# Fitting a minibinder to a helix-turn-helix regulator

How does a protein cover a greasy surface that is interrupted by hydroxyls and bordered by charges? Shielding hydrocarbon from water is favorable, but a buried polar group generally needs a new hydrogen-bond partner. This site, on a helix-turn-helix transcriptional regulator from Lactobacillales, poses both problems at once.

Target sequence: MTTWKKFKKSITSIPEDEMTIIDTLSYLQSERIRRGISQKYLAEKIGMKQPQLAKIERMESVPSLTTLNRYAHGLGLEIRMQIIPESKLTSN

Starting minibinder, 90 residues: GREEKERIIKRALEIIAKLQELPFDEEVAKEAAEFADELEKNGEKKVAHDIRKYLEYKDSPDKWIILVLLIIILNALVFRLRKALKAEAQ

Structure prediction before any mutation:
Amino acid sequence: MTTWKKFKKSITSIPEDEMTIIDTLSYLQSERIRRGISQKYLAEKIGMKQPQLAKIERMESVPSLTTLNRYAHGLGLEIRMQIIPESKLTSN
Amino acid sequence: GREEKERIIKRALEIIAKLQELPFDEEVAKEAAEFADELEKNGEKKVAHDIRKYLEYKDSPDKWIILVLLIIILNALVFRLRKALKAEAQ
Repeated sequence: MTTWKKFKKSITSIPEDEMTIIDTLSYLQSERIRRGISQKYLAEKIGMKQPQLAKIERMESVPSLTTLNRYAHGLGLEIRMQIIPESKLTSN
Repeated sequence: GREEKERIIKRALEIIAKLQELPFDEEVAKEAAEFADELEKNGEKKVAHDIRKYLEYKDSPDKWIILVLLIIILNALVFRLRKALKAEAQ
């Protein structure tokens, strides 16, 4: 298990039903920051106003899958979803 | 009460800004540790625990995504406390 997965599993302040969305947003935002891409540039690229993107990154609203897809495509990434049995979640 | 929530919000926003300006800075890490102690004394034990877990993992190969999750956790705290203050003003 990676250090990211260990850290994520140890978090107690975020409800489990929100963790998949927050996990995805954490990855996307970390990629934006690591690449040195500004909120303004990404917002413009995906057709979104910068204040709206800032609210999403602060989790002031829970982003929709549509919103996460726009974010990902702006970074040249694709979100793929997989529904798996809970017993397989521990085999990673 | 209200004064404690306002102080916690102010401190959280200061730490969020520092984490964004100086990612992985050791002085900011010390400030985060002190904030976790303050949060625990003020009944925010889950957030205090999560900050301490961040401090345990902050130097790992996954440090960027771990930093971002901490920032999200702190923003969620601010949002929740602001919502509580607004409800108290009703």

All structures and binding effects here are computed predictions, with none measured at the bench.

The binder meets the target with its third and fourth helices and the loop between them. Each variant is built on the best design so far, the incumbent, and its mutations carry forward only if it takes that place.

## Helix 4 and the neighboring face of helix 3

Q: Binder Ile72 rests against target Ile22, Leu25, Ser26 and Met59, and binder Phe79 against target Glu60. Which is predicted to bind more tightly, the I72K/F79K variant or the starting design?

A: Neither; they look equivalent, so the start remains the incumbent. Lys72 loses target Ile22 but hydrogen-bonds to Gln29 and the Glu57 backbone, while Lys79 only grazes target Met59. Gains and losses may cancel.

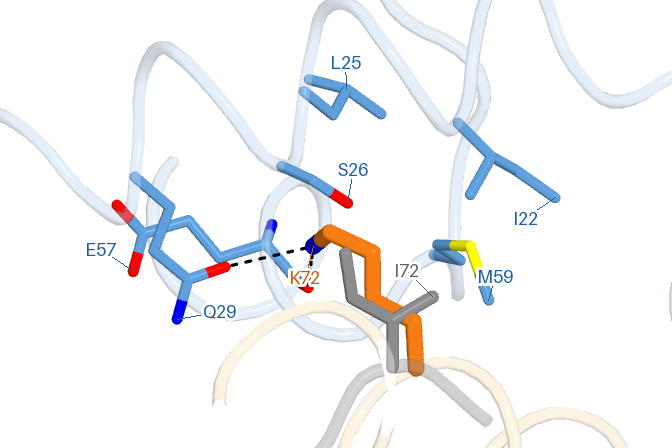
I72K, with the old side chain gray, the new one orange, and target residues including Ile22, Gln29 and Glu57 blue. These views use one predicted model apiece and draw its polar contacts as dashes; some don't hold up in repeat predictions, and the text doesn't count them.

Q: Binder His49 brushes target Ser10 and Thr12, while binder Lys53 lies against target Phe7 and Ser10. What is the predicted binding consequence of H49Y with K53Q?

A: Decline, and a steep one. Tyr49 meets target Thr12, and Gln53 hydrogen-bonds to target Ser10 but leaves Phe7. Uncovering that ring may be costly, though the bulkier tyrosine could also be responsible.

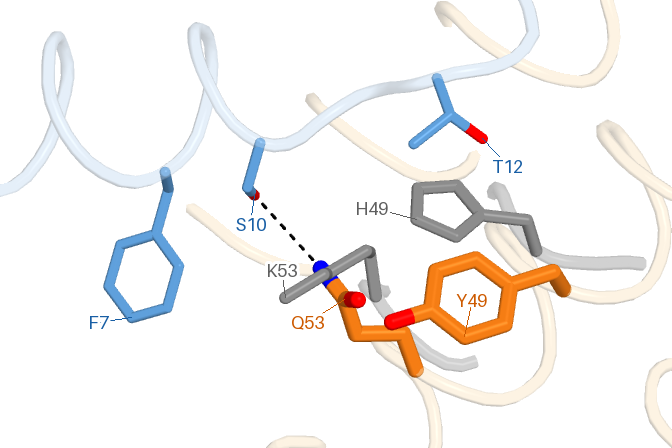
K53Q and H49Y beside target Phe7, Ser10 and Thr12.

Q: Binder Tyr57 covers target Thr3, Lys6 and Phe7; binder Val68 touches target Ser26, Gln29 and Ser30. Does Y57E with V68A reduce affinity?

A: Yes, predicted affinity falls sharply. Glu57 retains only target Phe7, and Ala68 scarcely reaches the target. Binder Lys53 and Ser60 lose contacts too. A new salt bridge from binder Arg82 to target Glu60 apparently cannot repay the lost packing.

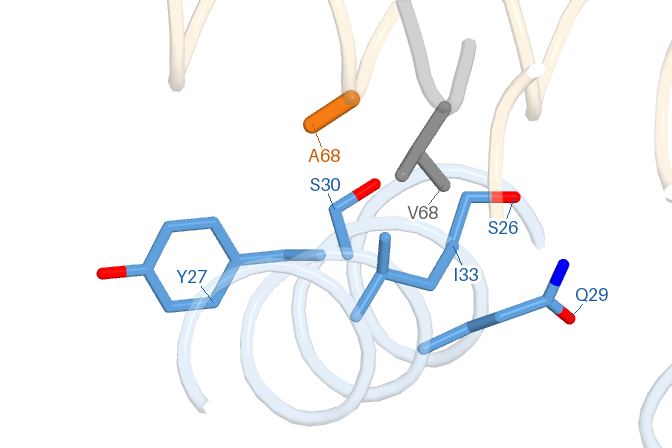
V68A near target Ser26, Gln29 and Ser30.

## The connecting loop and the target's Ile11–Ile14 stretch

Q: Binder Lys45 has no stable target contact. Binder Asp62 hydrogen-bonds to target Thr3 and the Trp4 backbone, and leans on Trp4. Would you expect K45T with D62E to weaken or strengthen the grip?

A: Neither; the modelled grip is essentially unchanged, and the incumbent stays. Thr45 remains uninvolved. Glu62 loses the backbone bond but still engages both target residues, which may be enough.

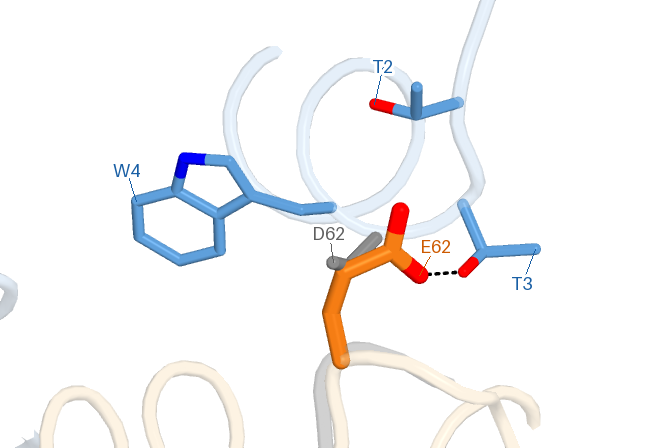
D62E beside target Thr2, Thr3 and Trp4.

Q: Binder Val47 only just reaches target Ser13. True or false: the V47E variant binds less tightly than the incumbent.

A: False; predicted binding is roughly equal, and the mutation is set aside. Glu47 settles against target Ser13, and binder His49 and Leu69 gain contacts. Extra contacts need not bring a benefit.

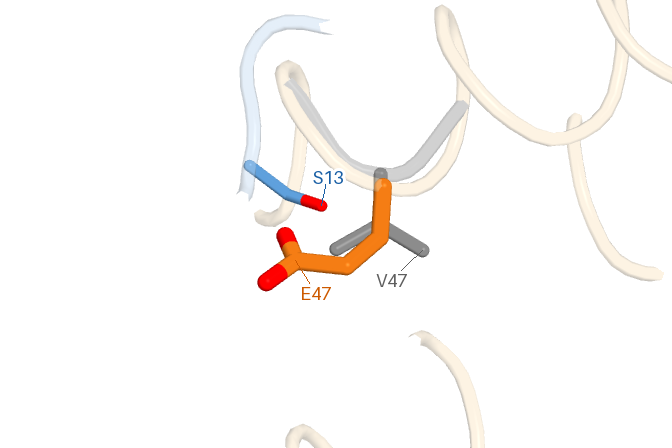
V47E next to target Ser13.

Q: Binder Asp62 holds target Thr3 and Trp4, and binder Ile73 nestles against target Ile11 and Ile14. Which binds more tightly, the D62Q/I73Q variant or the incumbent?

A: The incumbent, by a wide predicted margin. The variant cannot be placed reliably, so its contacts are unknown. Removing the loop's charge or setting a polar amide against two isoleucines could each be to blame.

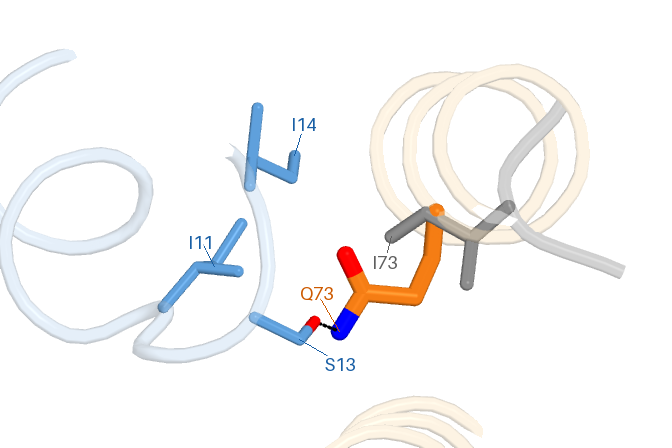
I73Q with target Ile11, Ser13 and Ile14.

## Around the target's Phe7, Thr12 and Ser26

Q: Binder Lys53 touches target Phe7 and Ser10, and binder Val68 faces target Ser26, Gln29 and Ser30. What verdict describes the predicted effect of K53A with V68T on binding?

A: Improvement, and both mutations enter the incumbent. Ala53 keeps target Phe7, Thr68 keeps valine's neighbors, and binder His49 now rests on target Thr12. Threonine may suit those polar surroundings, and alanine may spare the cost of immobilizing a lysine, but their contributions cannot be separated.

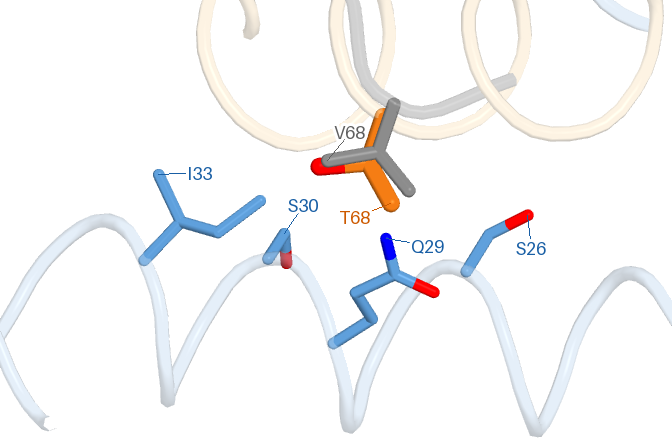
V68T among target Ser26, Gln29, Ser30 and Ile33.

Q: Binder Lys46 lies along target Thr12 and Ser13, with its own backbone hydrogen-bonded to Thr12. Does K46T reduce affinity?

A: Yes, computed affinity drops greatly. Thr46 touches the same residues, but the backbone bond disappears, as does the contact of binder His49 with target Thr12. Threonine branches close to the backbone and may disturb the local helix geometry.

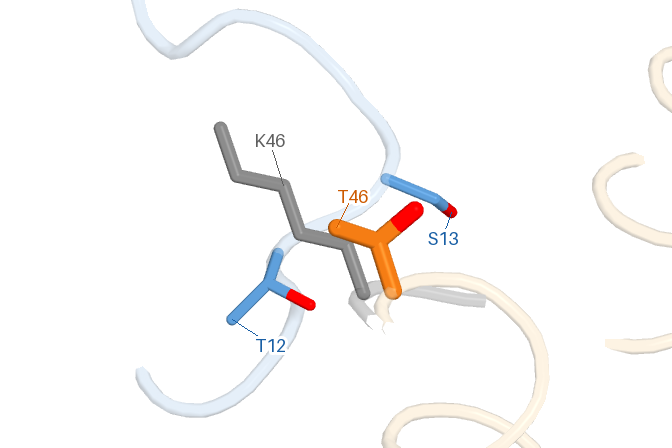
K46T beside target Thr12 and Ser13.

## Along helix 4

Q: Binder Leu69 sits against target Trp4 and Phe7, and binder Phe79 against target Glu60. Would you say L69F with F79K weakens or strengthens the grip?

A: It weakens the predicted grip. Phe69 additionally reaches target Met19, Ile22 and Ser26, and binder Lys79 and Thr68 gain hydrogen bonds. However, binder Tyr54 leaves target Phe7, and binder Ile72 leaves target Ser26. The larger ring may displace its neighbors, although F79K could contribute.

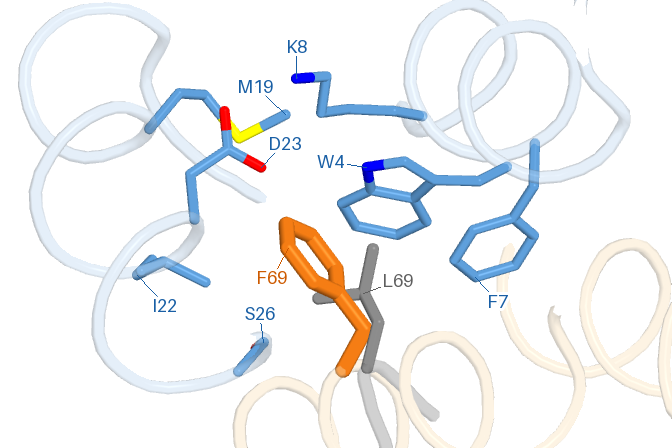
L69F among target residues including Trp4, Phe7, Met19, Ile22 and Ser26.

Q: Binder Thr68 meets target Ser26, Gln29 and Ser30, while binder Asn75 touches target Arg58. True or false: the T68F/N75E variant binds less tightly than the incumbent.

A: True; it is predicted to bind far less tightly. No trustworthy arrangement of the complex emerges, so contacts cannot explain why. Glutamate near arginine sounds attractive, but phenylalanine may be too large for threonine's space.

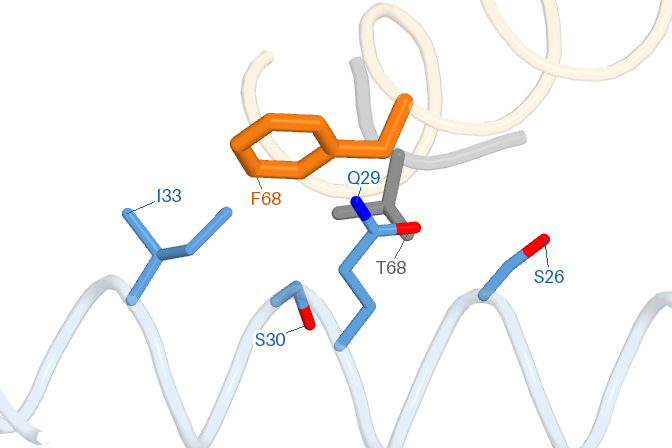
T68F with target Ser26, Gln29, Ser30 and Ile33.

Q: Binder Ala76 makes only glancing contact with target Arg58. Compare the A76M variant with the incumbent: which binds more tightly?

A: The A76M variant is predicted to, and it becomes the incumbent. Met76 reaches target Ile22 and Met59. Its long, flexible side chain probably covers nonpolar surface that alanine leaves exposed.

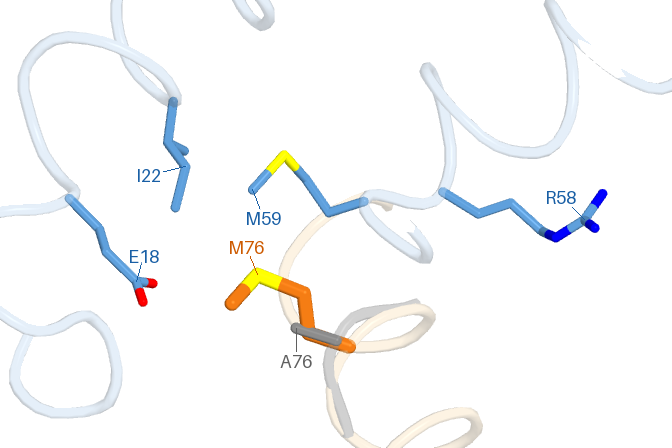
A76M near target Glu18, Ile22, Arg58 and Met59.

## The aromatic patch and the polar edges

Q: In this incumbent, binder Ser60 touches target Thr3, and binder Leu69 touches target Trp4, Phe7 and Ile14. What does S60R with L69M mean for predicted binding?

A: Decline, and a large one. Arg60 finds no lasting partner, Met69 loses target Ile14, and binder Ile65 slips off target Ser30. Either a bulky loop residue or the loss of leucine's branched shape could loosen the fit.

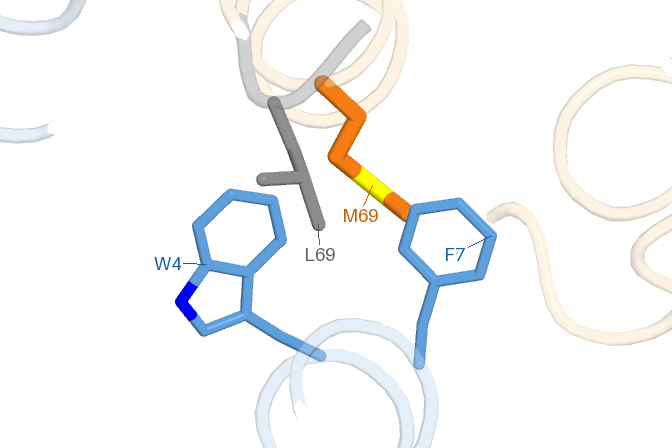
L69M beside target Trp4 and Phe7, with the old binder overlaid on the new pose.

Q: Binder His49 rests on target Thr12, and binder Asn75 on target Arg58. Does H49N with N75Q reduce affinity?

A: Yes, modelled affinity decreases. Asn49 hydrogen-bonds to target Thr12 and the Ser10 backbone, and Gln75 still touches target Arg58. These contacts do not explain the decline; perhaps the new bonds merely replace bonds to water.

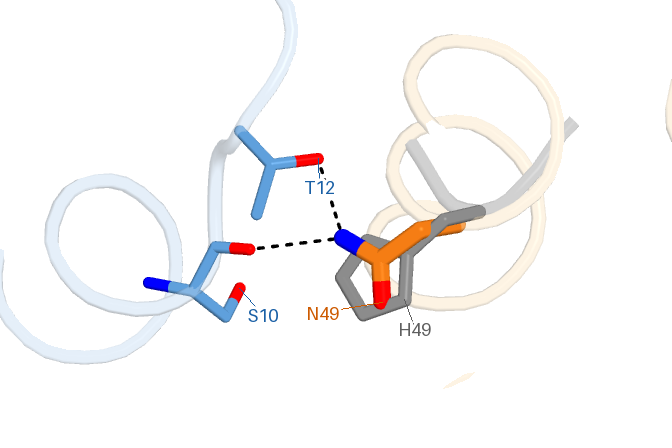
H49N near target Ser10 and Thr12.

Q: Binder Tyr57 spans target Thr3, Lys6 and Phe7, while binder Asp62 hydrogen-bonds to the target backbone at Thr3 and Trp4. Can you tell whether Y57P with D62S weakens or strengthens the grip?

A: It greatly weakens the predicted grip. Neither new residue keeps a stable target contact. The binder shifts, loosening helix 3 from target Thr12 and Phe7 and bringing its own Leu13 and Gln20 into the interface. Proline may distort the helix as well as removing a ring, while serine may be too short to replace aspartate.

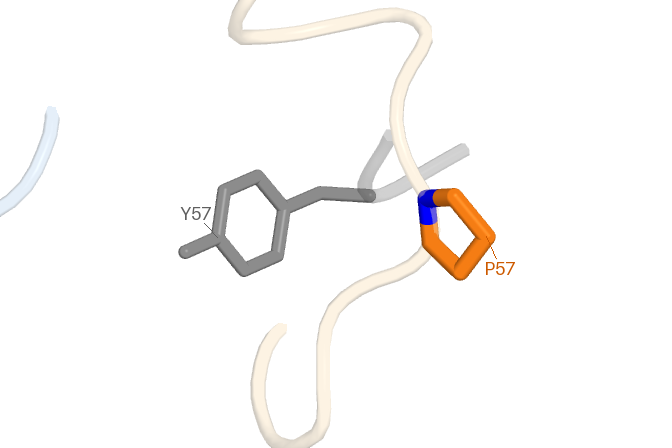
Y57P with the old binder overlaid on the new pose and no target residue near enough to draw.

Q: Binder Ala53 touches target Phe7, and binder Leu69 fits against target Trp4, Phe7 and Ile14. True or false: the A53K/L69G variant binds less tightly than the incumbent.

A: True; predicted binding is much weaker. Lys53 regains target Ser10, but Gly69 merely skims target Trp4 and Ser26. Since the starting design accommodates Lys53, glycine is the likelier cause: it can leave a cavity and destabilize a helix.

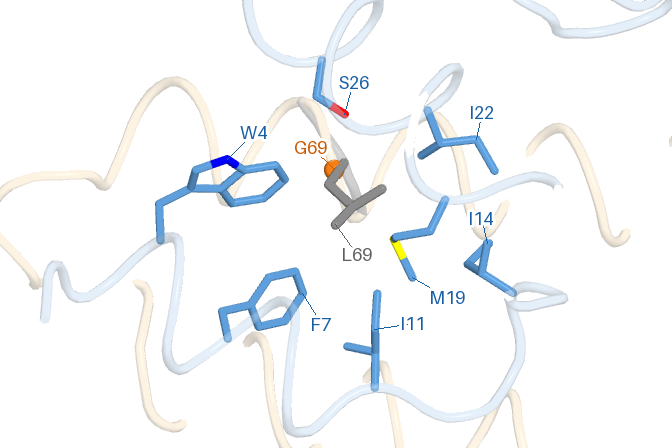
L69G among target residues including Trp4, Phe7, Ile14 and Ser26.

Q: Binder Phe79 lies against target Glu60. Which binds more tightly, the variant with F79K alone or the incumbent?

A: The incumbent, according to the prediction. Lys79 hydrogen-bonds to the target's Met59 backbone, but leaves Glu60, and binder Met76 loses target Met59. The neutral I72K/F79K variant has no Met76 contact to lose, which may explain the difference; alternatively, Lys72 may compensate there.

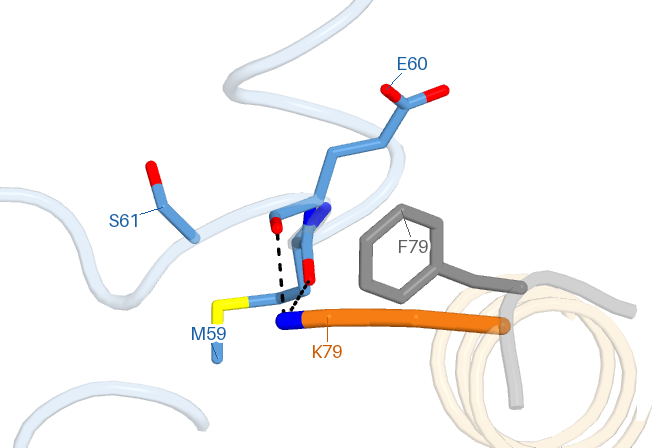
F79K beside target Met59, Glu60 and Ser61.

## The whole interface

The best design carries K53A, V68T and A76M. It is predicted to bind far better than the start, with a confidently modelled interface.

Final sequence: GREEKERIIKRALEIIAKLQELPFDEEVAKEAAEFADELEKNGEKKVAHDIRAYLEYKDSPDKWIILTLLIIILNMLVFRLRKALKAEAQ

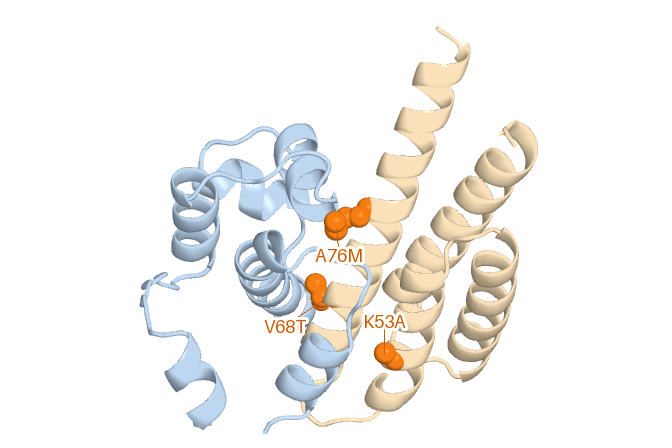
The final complex, with the target pale blue, the binder pale orange, and side chains that differ from the start as orange spheres.

What does this target want from a binder? The predictions favor a nonpolar center: binder Tyr54, Tyr57, Ile65, Ile66 and Leu69 around the target's Trp4–Phe7 patch, and binder Ile73 against target Ile11 and Ile14. Alanine suffices at binder position 53, paired with a compact threonine at 68 facing target Ser26, Gln29 and Ser30. The only gain traced to a single mutation comes from a long nonpolar side chain at 76, reaching target Ile22 and Met59.

Around that center, the predictions favor keeping binder Lys46, His49 and Asp50 along the target's Thr12 loop, an acidic residue at 62, and phenylalanine over lysine at 79. Binder Trp64 also covers target Ile33 and Arg34, although it, like binder positions 50, 54, 65 and 66, is never varied.

The predictions disfavor threonine at binder position 46. They also disfavor variants that replace Tyr57 or Leu69, put alanine or phenylalanine at 68, enlarge Ser60 or make Ile73 polar, though those warnings all come from paired mutations. On this surface, a new hydrogen bond seldom appears to repay the loss of well-fitted packing.